Interviewer: The target is large ribosomal subunit protein uL6 from Brucella abortus.

Target sequence: MSRIGKKPVPVPAGVTGSVEGQTVKAKGAKGELSFVVHDEVLVKMEDGAVRVDPRDQSKEARSKWGMSRTMISNIFVGVKDGFEKKLEISGVGYRAAMQGKNLQLSLGFSHEVVYDVPAGITVAVPKPTEIVVTGIDKQQVGQVAAEIREYRGPEPYKGKGVKYAGEKIVRKEGKKK

Starting minibinder: ETELERIAREMRAMYRRLRALGLSGAALDQNMRFKQFELILEYADSDDEEYEMYRFFKEVMAELRRQ

In silico complex, binder last:
């Protein structure tokens, strides 16, 4: 039995958590999320924490059991603190700016790129070379950050482009001659 | 069955299940994203594979919404 699946997921301070049927709901300072737990996993509220157990000894039930604990923890963290992904821009003339709630990028293309920010995500540009993606849905934050980076990922010689903050760029030797 | 075919099959099954439970709009989208995260954890071995899976998820979701 997995040690991760044994422990209940505590509801953090400042978060209201509930279980109704197979649905875990979380409400916190940053918003609300709900997660429909897989039918092969039993879920209940127990002493201020969410307990999950496999419904039976099947491979499916045990597989979903460990994953469900992670998902429940993520919705609790998300509604309490939120998730954040930072991006950095390198390159002469490359810059970001906000266009209303959407992101405008100057990345050396023949025209400006406008990224439509989806509901539930906030994008900020503290400096023209910095982009901060925030939201309560961890997967959505990661996906949005990846989509922004993909417009012009860092090139291997000078590292020009959009990269994740702290991303290690695998650089080729600079001189070709 | 390829890995991508298996991923698509799992997404279709979850989409149908969530619709049968009466979910739509934002609640449906949230729970489909949770399923996508499960698939990332199960199948992606690198950041490059994870990005390819994000793109594939968008294609499958577009197909599901047209049906």
């Amino acid at each position: 039995m997995s040690r991760i699946g044994k422990k209940p997921v505590p509801v953090p301070a400042g978060v209201t958590g509930s279980v109704e049927g197979q649905t875990v709901k979380a409400k916190g300072a940053k918003g609300e999320l709900s997660f429909v737990v897989h039918d092969e996993v039993l879920v209940k509220m127990e002493d201020g924490a969410v307990r999950v157990d496999p419904r039976d000894q099947s491979k499916e039930a045990r597989s979903k059991w460990g994953m469900s604990r992670t998902m429940i923890s993520n919705i609790f963290v998300g509604v309490k603190d939120g998730f954040e992904k930072k991006l950095e821009i390198s390159g002469v003339g490359y810059r970001a700016a906000m266009q209303g709630k959407n992101l405008q990028l100057s990345l050396g293309f023949s025209h400006e790129v406008v990224y439509d920010v989806p509901a539930g995500i906030t994008v900020a540009v503290p400096k023209p070379t910095e982009i901060v993606v925030t939201g309560i849905d961890k997967q959505q934050v990661g996906q949005v950050a990846a989509e922004i980076r993909e417009y012009r990922g860092p090139e291997p010689y000078k590292g020009k482009g959009v990269k994740y903050a702290g991303e290690k760029i695998v650089r080729k030797e600079g001189k070709k001659k | 069955e390829t890995e991508l075919e298996r991923i698509a099959r799992e997404m279709r099954a979850m989409y149908r299940r969530l619709r049968a439970l009466g979910l739509s709009g934002a609640a449906l989208d949230q729970n489909m994203r949770f399923k996508q995260f499960e698939l990332i954890l199960e199948y992606a071995d690198s950041d490059d594979e994870e990005y390819e899976m994000y793109r594939f998820f968008k294609e499958v979701m577009a197909e599901l919404r047209r049906q």

Designer: Every structure and outcome here is predicted; none is measured.

Interviewer: Take N31Q, F37L and E38Y. The binder's Asn31 hydrogen-bonds to the target's Val36 backbone, Phe37 touches Met71 and Gln139, and Glu38 touches Met67 and Met71. Is predicted binding tighter or weaker?

Designer: Far tighter, making this the best design so far. On the second helix, the longer Gln31 bonds to the backbone of both Ser34 and Val36 in a target strand. Leu37 adds Lys138, while Tyr38 keeps Met67. Gripping the strand twice may help, but no edit can be credited alone.

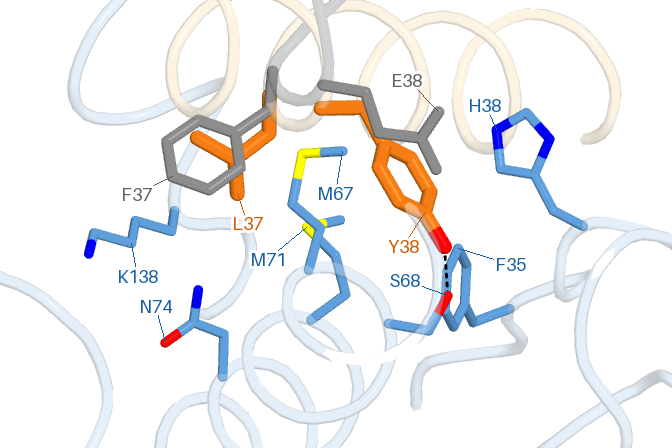
E38Y and F37L near target Met67, Met71 and Lys138, with old side chains gray, new ones orange and target residues blue. Here and below, any dashes link polar atoms that lie close in one sampled model; only those that persist from model to model count as bonds in the text.

Interviewer: Next, Q31N, K35R and D48E. Gln31 holds that strand, Lys35 has no steady partner, and Asp48 pairs with target Arg149. I claim this beats the best design so far. Agree?

Designer: Disagree; predicted binding is far worse, with no reliable placement on the target. Shortening Gln31 may contribute.

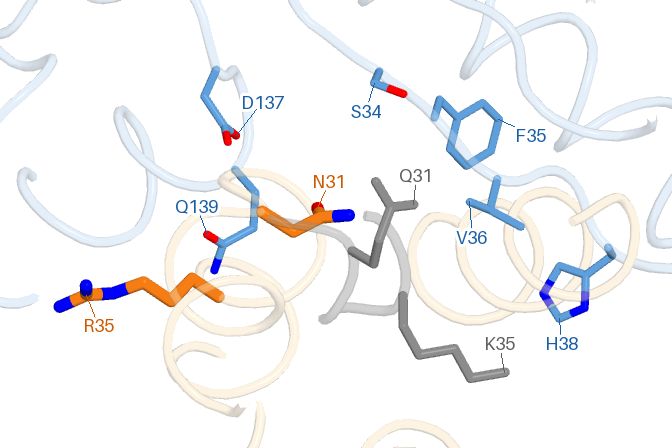
Q31N and K35R near target Ser34, Phe35 and Val36.

Interviewer: Consider Y51E. On the third helix, Tyr51 lies against target Ala146, Arg149, Glu150 and Tyr164. Should binding suffer?

Designer: Yes, it is predicted to. Glu51 gains a salt bridge to Arg149 and a hydrogen bond to Tyr164, but leaves Ala146 and Glu150, and the binder's Asp48 loses Arg149. The ring's broad coverage seems worth more than a relocated charge pair.

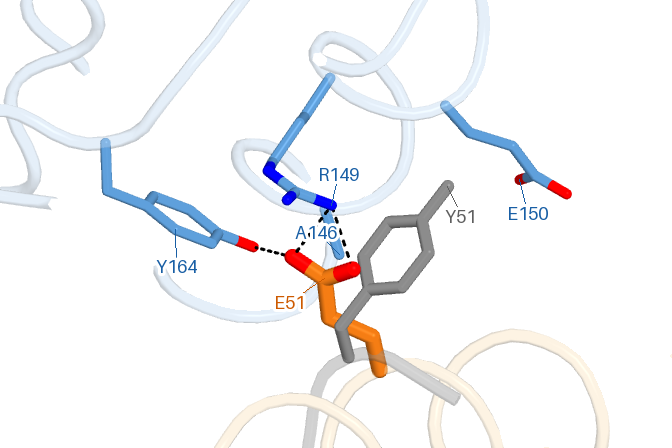
Y51E near target Ala146, Arg149, Glu150 and Tyr164.

Interviewer: Now Y38W, Y51F and F57R. Tyr38 touches target Met67, Tyr51 covers its patch, and Phe57 grazes Gln139 and Gln143. Tighter or weaker?

Designer: Far weaker in the prediction. No dependable arrangement emerges, so contacts cannot identify the cause.

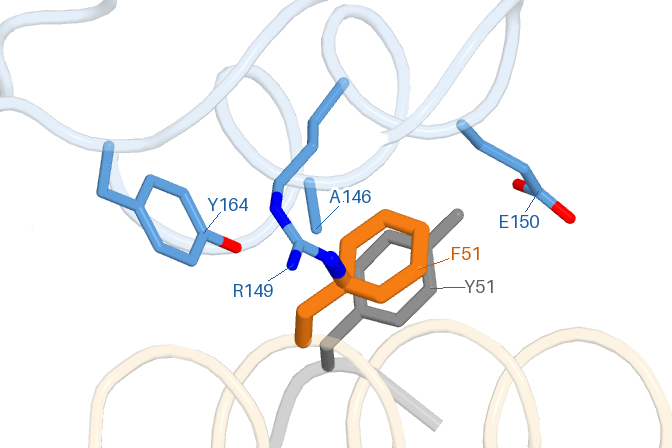
Y51F near target Ala146, Arg149, Glu150 and Tyr164.

Interviewer: Take R33Y, Y54L and K58R. Arg33 pairs with target Asp137, Tyr54 lies along Gln139, Gly142, Gln143 and Ala146, and Lys58 pairs with Glu147. Suppose I call this an improvement?

Designer: I disagree: modelled binding is far worse, and the placement is uncertain. Losing Arg33's charge is one possible cause.

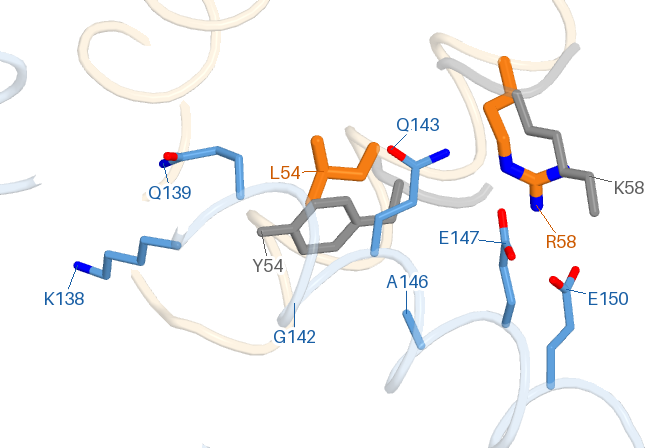
Y54L and K58R near target Gln143, Ala146 and Glu147.

Interviewer: What about Y54H alone? Tyr54 rests on that target helix, with a backbone hydrogen bond to Gln143. Should it bind worse?

Designer: No, it is predicted to bind better and becomes the best design so far. His54 keeps those contacts and adds hydrogen bonds to Gln139 and Gln143. Its ring nitrogens probably suit these amides.

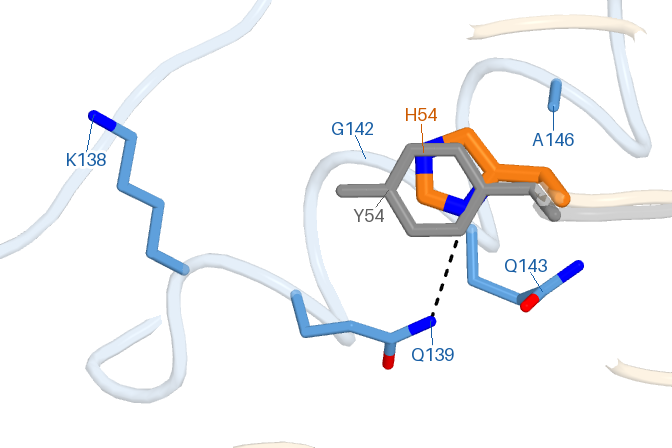
Y54H near target Gln139, Gly142, Gln143 and Ala146.

Interviewer: Next come R33T and Y51I, replacing the partner of target Asp137 and the ring beside Arg149. Which way does binding move?

Designer: Far down, by the prediction, without a trustworthy fit. Shorter, branched side chains plausibly replace neither the salt bridge nor the flat ring.

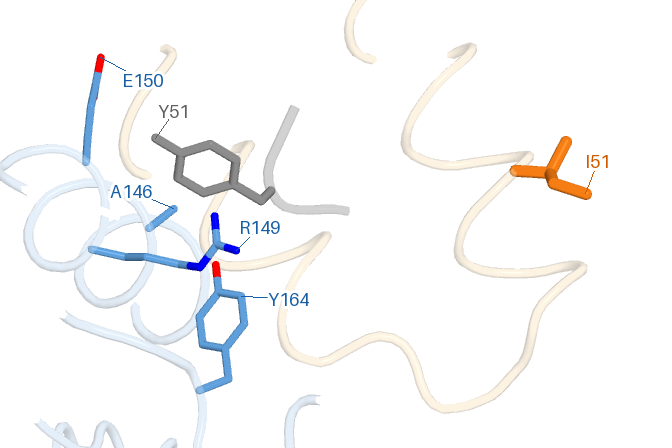
Y51I near target Ala146, Arg149 and Tyr164.

Interviewer: Now L37K, Y38A and K58D. Leu37 and Tyr38 both touch target Met71, and Lys58 pairs with Glu147. My claim is better binding. Agree?

Designer: No; it is computed to be far worse, with no convincing placement. Lys37 would bring positive charge near target Lys138, Ala38 would cover less, and Asp58 would face an acid. Any could matter.

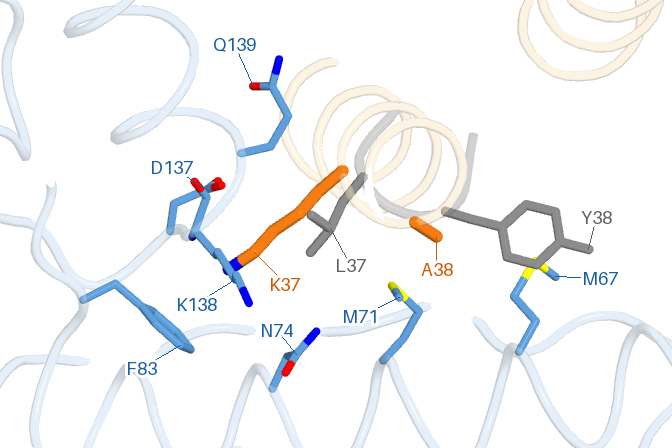
L37K and Y38A near target Met67, Met71 and Lys138.

Interviewer: Consider Y38E, D48N and R55Y. Tyr38 touches both target methionines, Asp48 pairs with Arg149, and Arg55 with Glu150. Should we expect weaker binding?

Designer: Yes, weaker is the prediction. Glu38 still reaches the methionines, but Asn48 and Tyr55 only brush their partners, and the binder's His54 loses some contact. The two missing salt bridges are the likely cost.

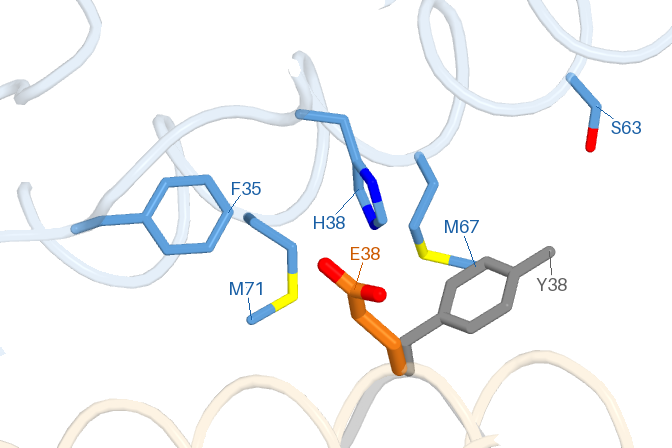
Y38E near target His38, Met67 and Met71.

Interviewer: Pair Y38E with H54N. Tyr38 lies on the target methionines, and His54 bonds to Gln139 and Gln143. Tighter or weaker?

Designer: Predicted tighter, so this is the best design so far. Glu38 keeps the methionines and hydrogen-bonds to target His38. Asn54 touches less but retains the bond to Gln139. The His38 bond may help, although the starting design had Glu38 without it and neither edit is isolated.

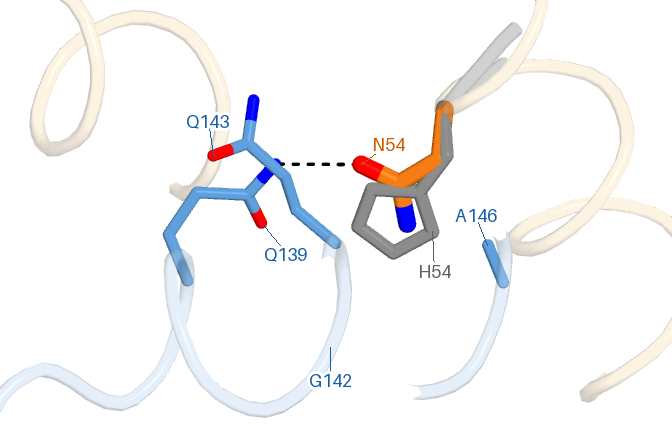
H54N near target Gln139, Gln143 and Ala146.

Interviewer: Now R33M and D48R, at the residues paired with target Asp137 and Arg149. I propose that binding improves. Does it?

Designer: No, modelled binding worsens. Met33 touches Gln139 and Gln143 but loses Asp137, while Arg48 sits near the like-charged Arg149. Both sites probably prefer an opposite charge.

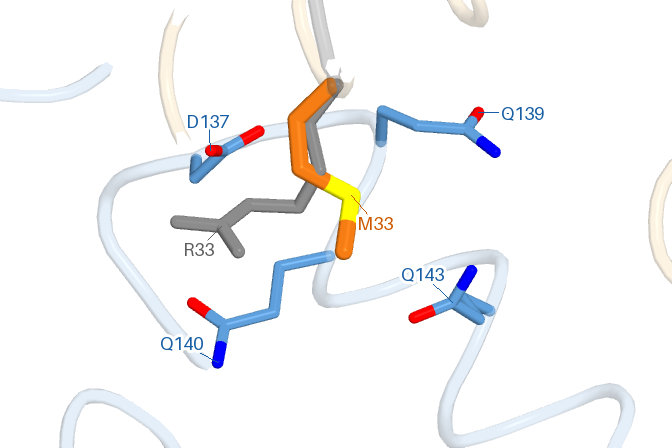
R33M near target Asp137, Gln139 and Gln143.

Interviewer: Take E38Q and K58A. Glu38 bonds to target His38, and Lys58 now pairs with Glu150. Should this bind worse?

Designer: Yes, far worse in the prediction. Gln38 keeps the methionines but loses His38, and Ala58 has no steady contact. The two lost polar links probably outweigh the retained packing.

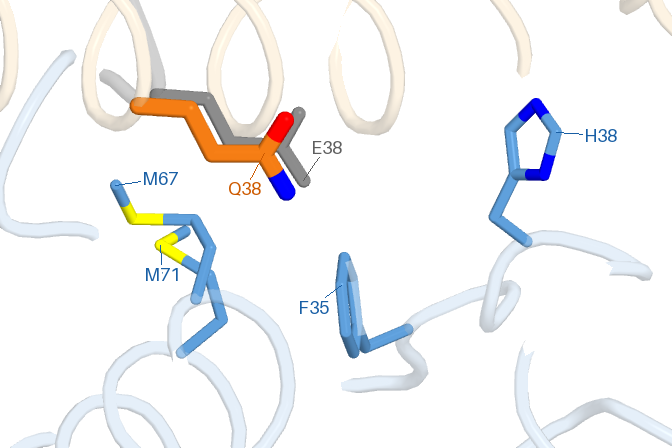
E38Q near target His38, Met67 and Met71.

Interviewer: Next, Q31H, Q36A and N54F. Gln31 grips the target strand, Gln36 bonds to Gln139 and Gln143, and Asn54 to Gln139. More or less affinity?

Designer: Far less is predicted, with no reliable docking. Three hydrogen-bonding amides disappear together, which could explain it.

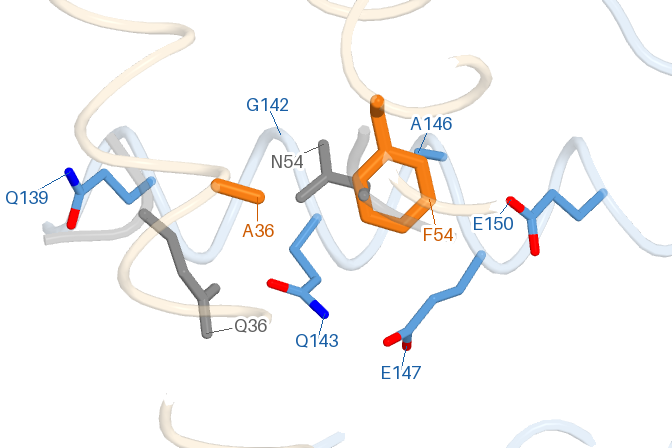
N54F and Q36A near target Gln139 and Gln143.

Interviewer: Consider F34I, E49R and E52L. Phe34 touches target Ser34, Phe35, Met71 and Ile75; Glu49 grazes Lys172, and Glu52 has no steady partner. Say I call this better?

Designer: I disagree; predicted binding is worse. Ile34 keeps only Phe35 and Met71, and the other two make no lasting contact. Isoleucine probably fills this hydrophobic patch less fully.

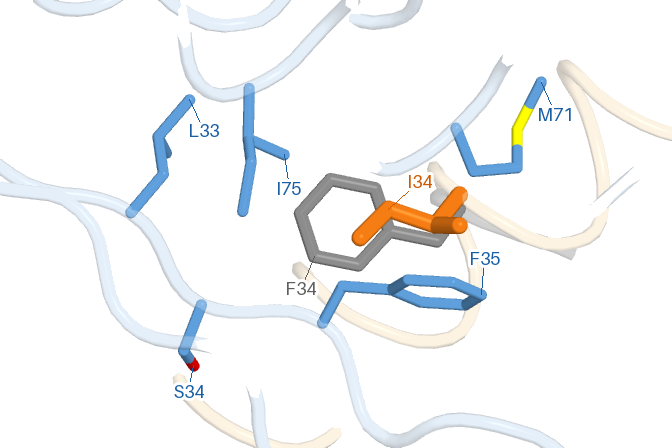
F34I near target Phe35, Met71 and Ile75.

Interviewer: Now Q36Y and E50Q. Gln36 bonds to target Gln139 and Gln143, while Glu50 has no regular contact. Should binding weaken?

Designer: Yes, greatly, by the prediction, and the placement is doubtful. A bulky ring may disrupt Gln36's bonds, though E50Q cannot be excluded.

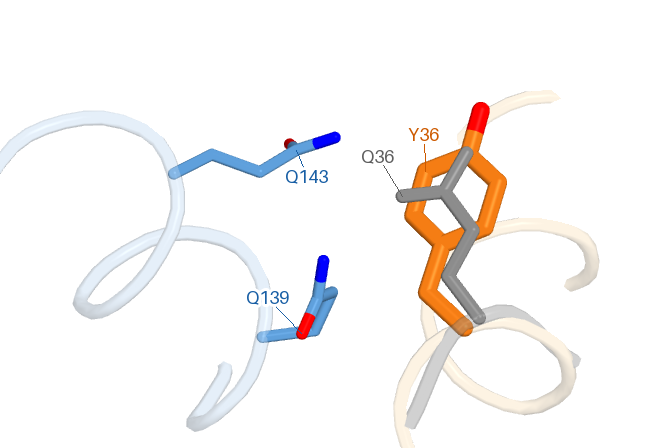
Q36Y near target Gln139 and Gln143.

Interviewer: Take R17Q, E38F and R55K. On the first helix, Arg17 pairs with target Asp39; Glu38 bonds to His38, and Arg55 pairs with Glu150. Tighter or weaker?

Designer: Far weaker, as modelled. Gln17 loses its partner, Phe38 touches His38, Lys64 and Met67 without hydrogen bonding, and Lys55 hardly reaches Glu150. The binder's Asp47 also loses Lys85. The missing polar links probably add up.

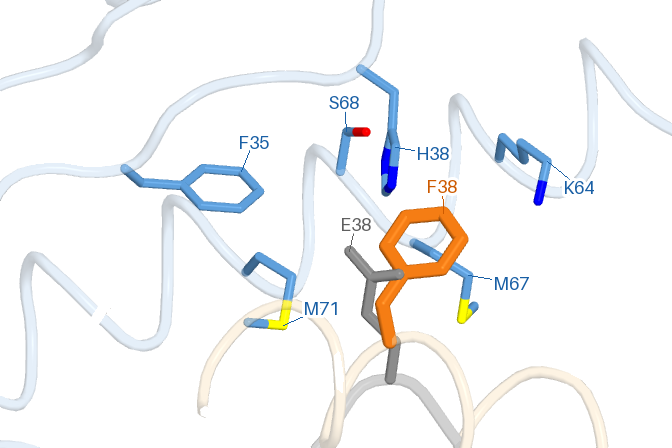
E38F near target His38, Lys64 and Met67.

Interviewer: And F34I alone, replacing the ring against target Phe35, Met71 and Ile75? I claim better binding.

Designer: Disagree; it is predicted to be far worse, with no dependable fit. This isolates Phe34's importance, probably as hydrophobic filling. The contacts do not explain why the earlier step containing F34I suffers less.

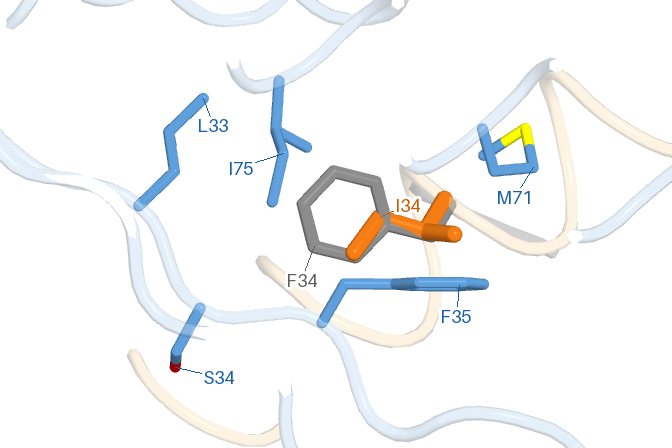
F34I near target Ser34, Phe35, Met71 and Ile75.

Interviewer: Consider E42H, Y51F and N54L. Glu42 grazes target Met67, Tyr51 reaches from Ala146 to Tyr164, and Asn54 bonds to Gln139. Should this bind worse?

Designer: Yes, it is predicted to. His42 has no steady contact, Phe51 loses Tyr164, and Leu54 loses the Gln139 bond while gaining a backbone bond to Gln143. The tyrosine hydroxyl and asparagine amide may both be useful.

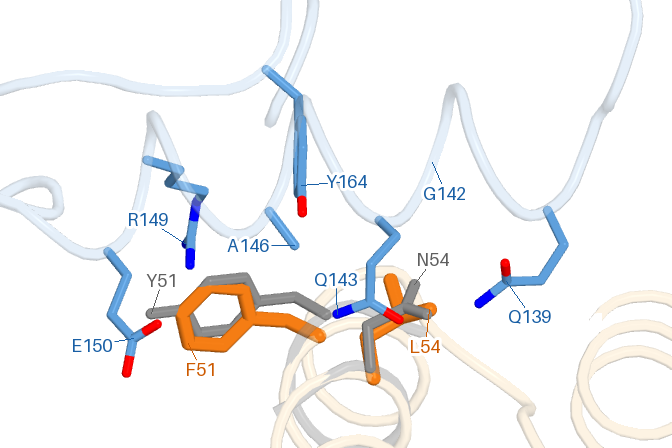
Y51F and N54L near target Gln139, Gln143 and Tyr164.

Interviewer: Which design is best overall?

Designer: The one from the Y38E and H54N step. It differs from the start by N31Q, F37L and Y54N, with position 38 back at glutamate. Its predicted binding is far better, and its interface is modelled with confidence.

Its sequence: ETELERIAREMRAMYRRLRALGLSGAALDQQMRFKQLELILEYADSDDEEYEMNRFFKEVMAELRRQ

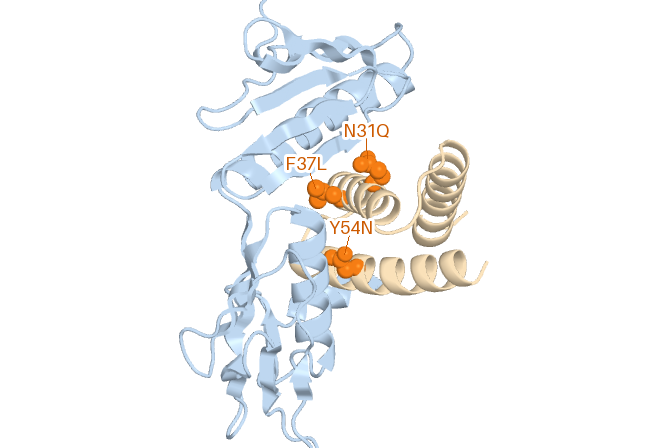
The final complex, with the target pale blue, the binder pale orange and side chains differing from the start as orange spheres.

Interviewer: What does this target want from a binder?

Designer: The predictions favor a hydrophobic center surrounded by polar partners. On the binder's second helix, that means Phe34 against target Phe35, Met71 and Ile75, with Leu37 and Leu41 on the methionines. Around them, Gln31 bonds to the target's strand backbone, Gln36 to Gln139 and Gln143, and Glu38 to His38. On the third helix, they favor tyrosine at 51 and a compact hydrogen-bonding residue, asparagine or histidine, at 54.

They also favor matched charges: binder Arg17 with target Asp39, Arg33 with Asp137, Asp47 with Lys85, Asp48 with Arg149, and Arg55 and Lys58 with Glu150. They argue against removing or reversing those charges, giving up the rings at 34 and 51, or replacing the amides with greasy side chains. Only positions 34, 51 and 54 have single-edit evidence, so the other preferences are less certain.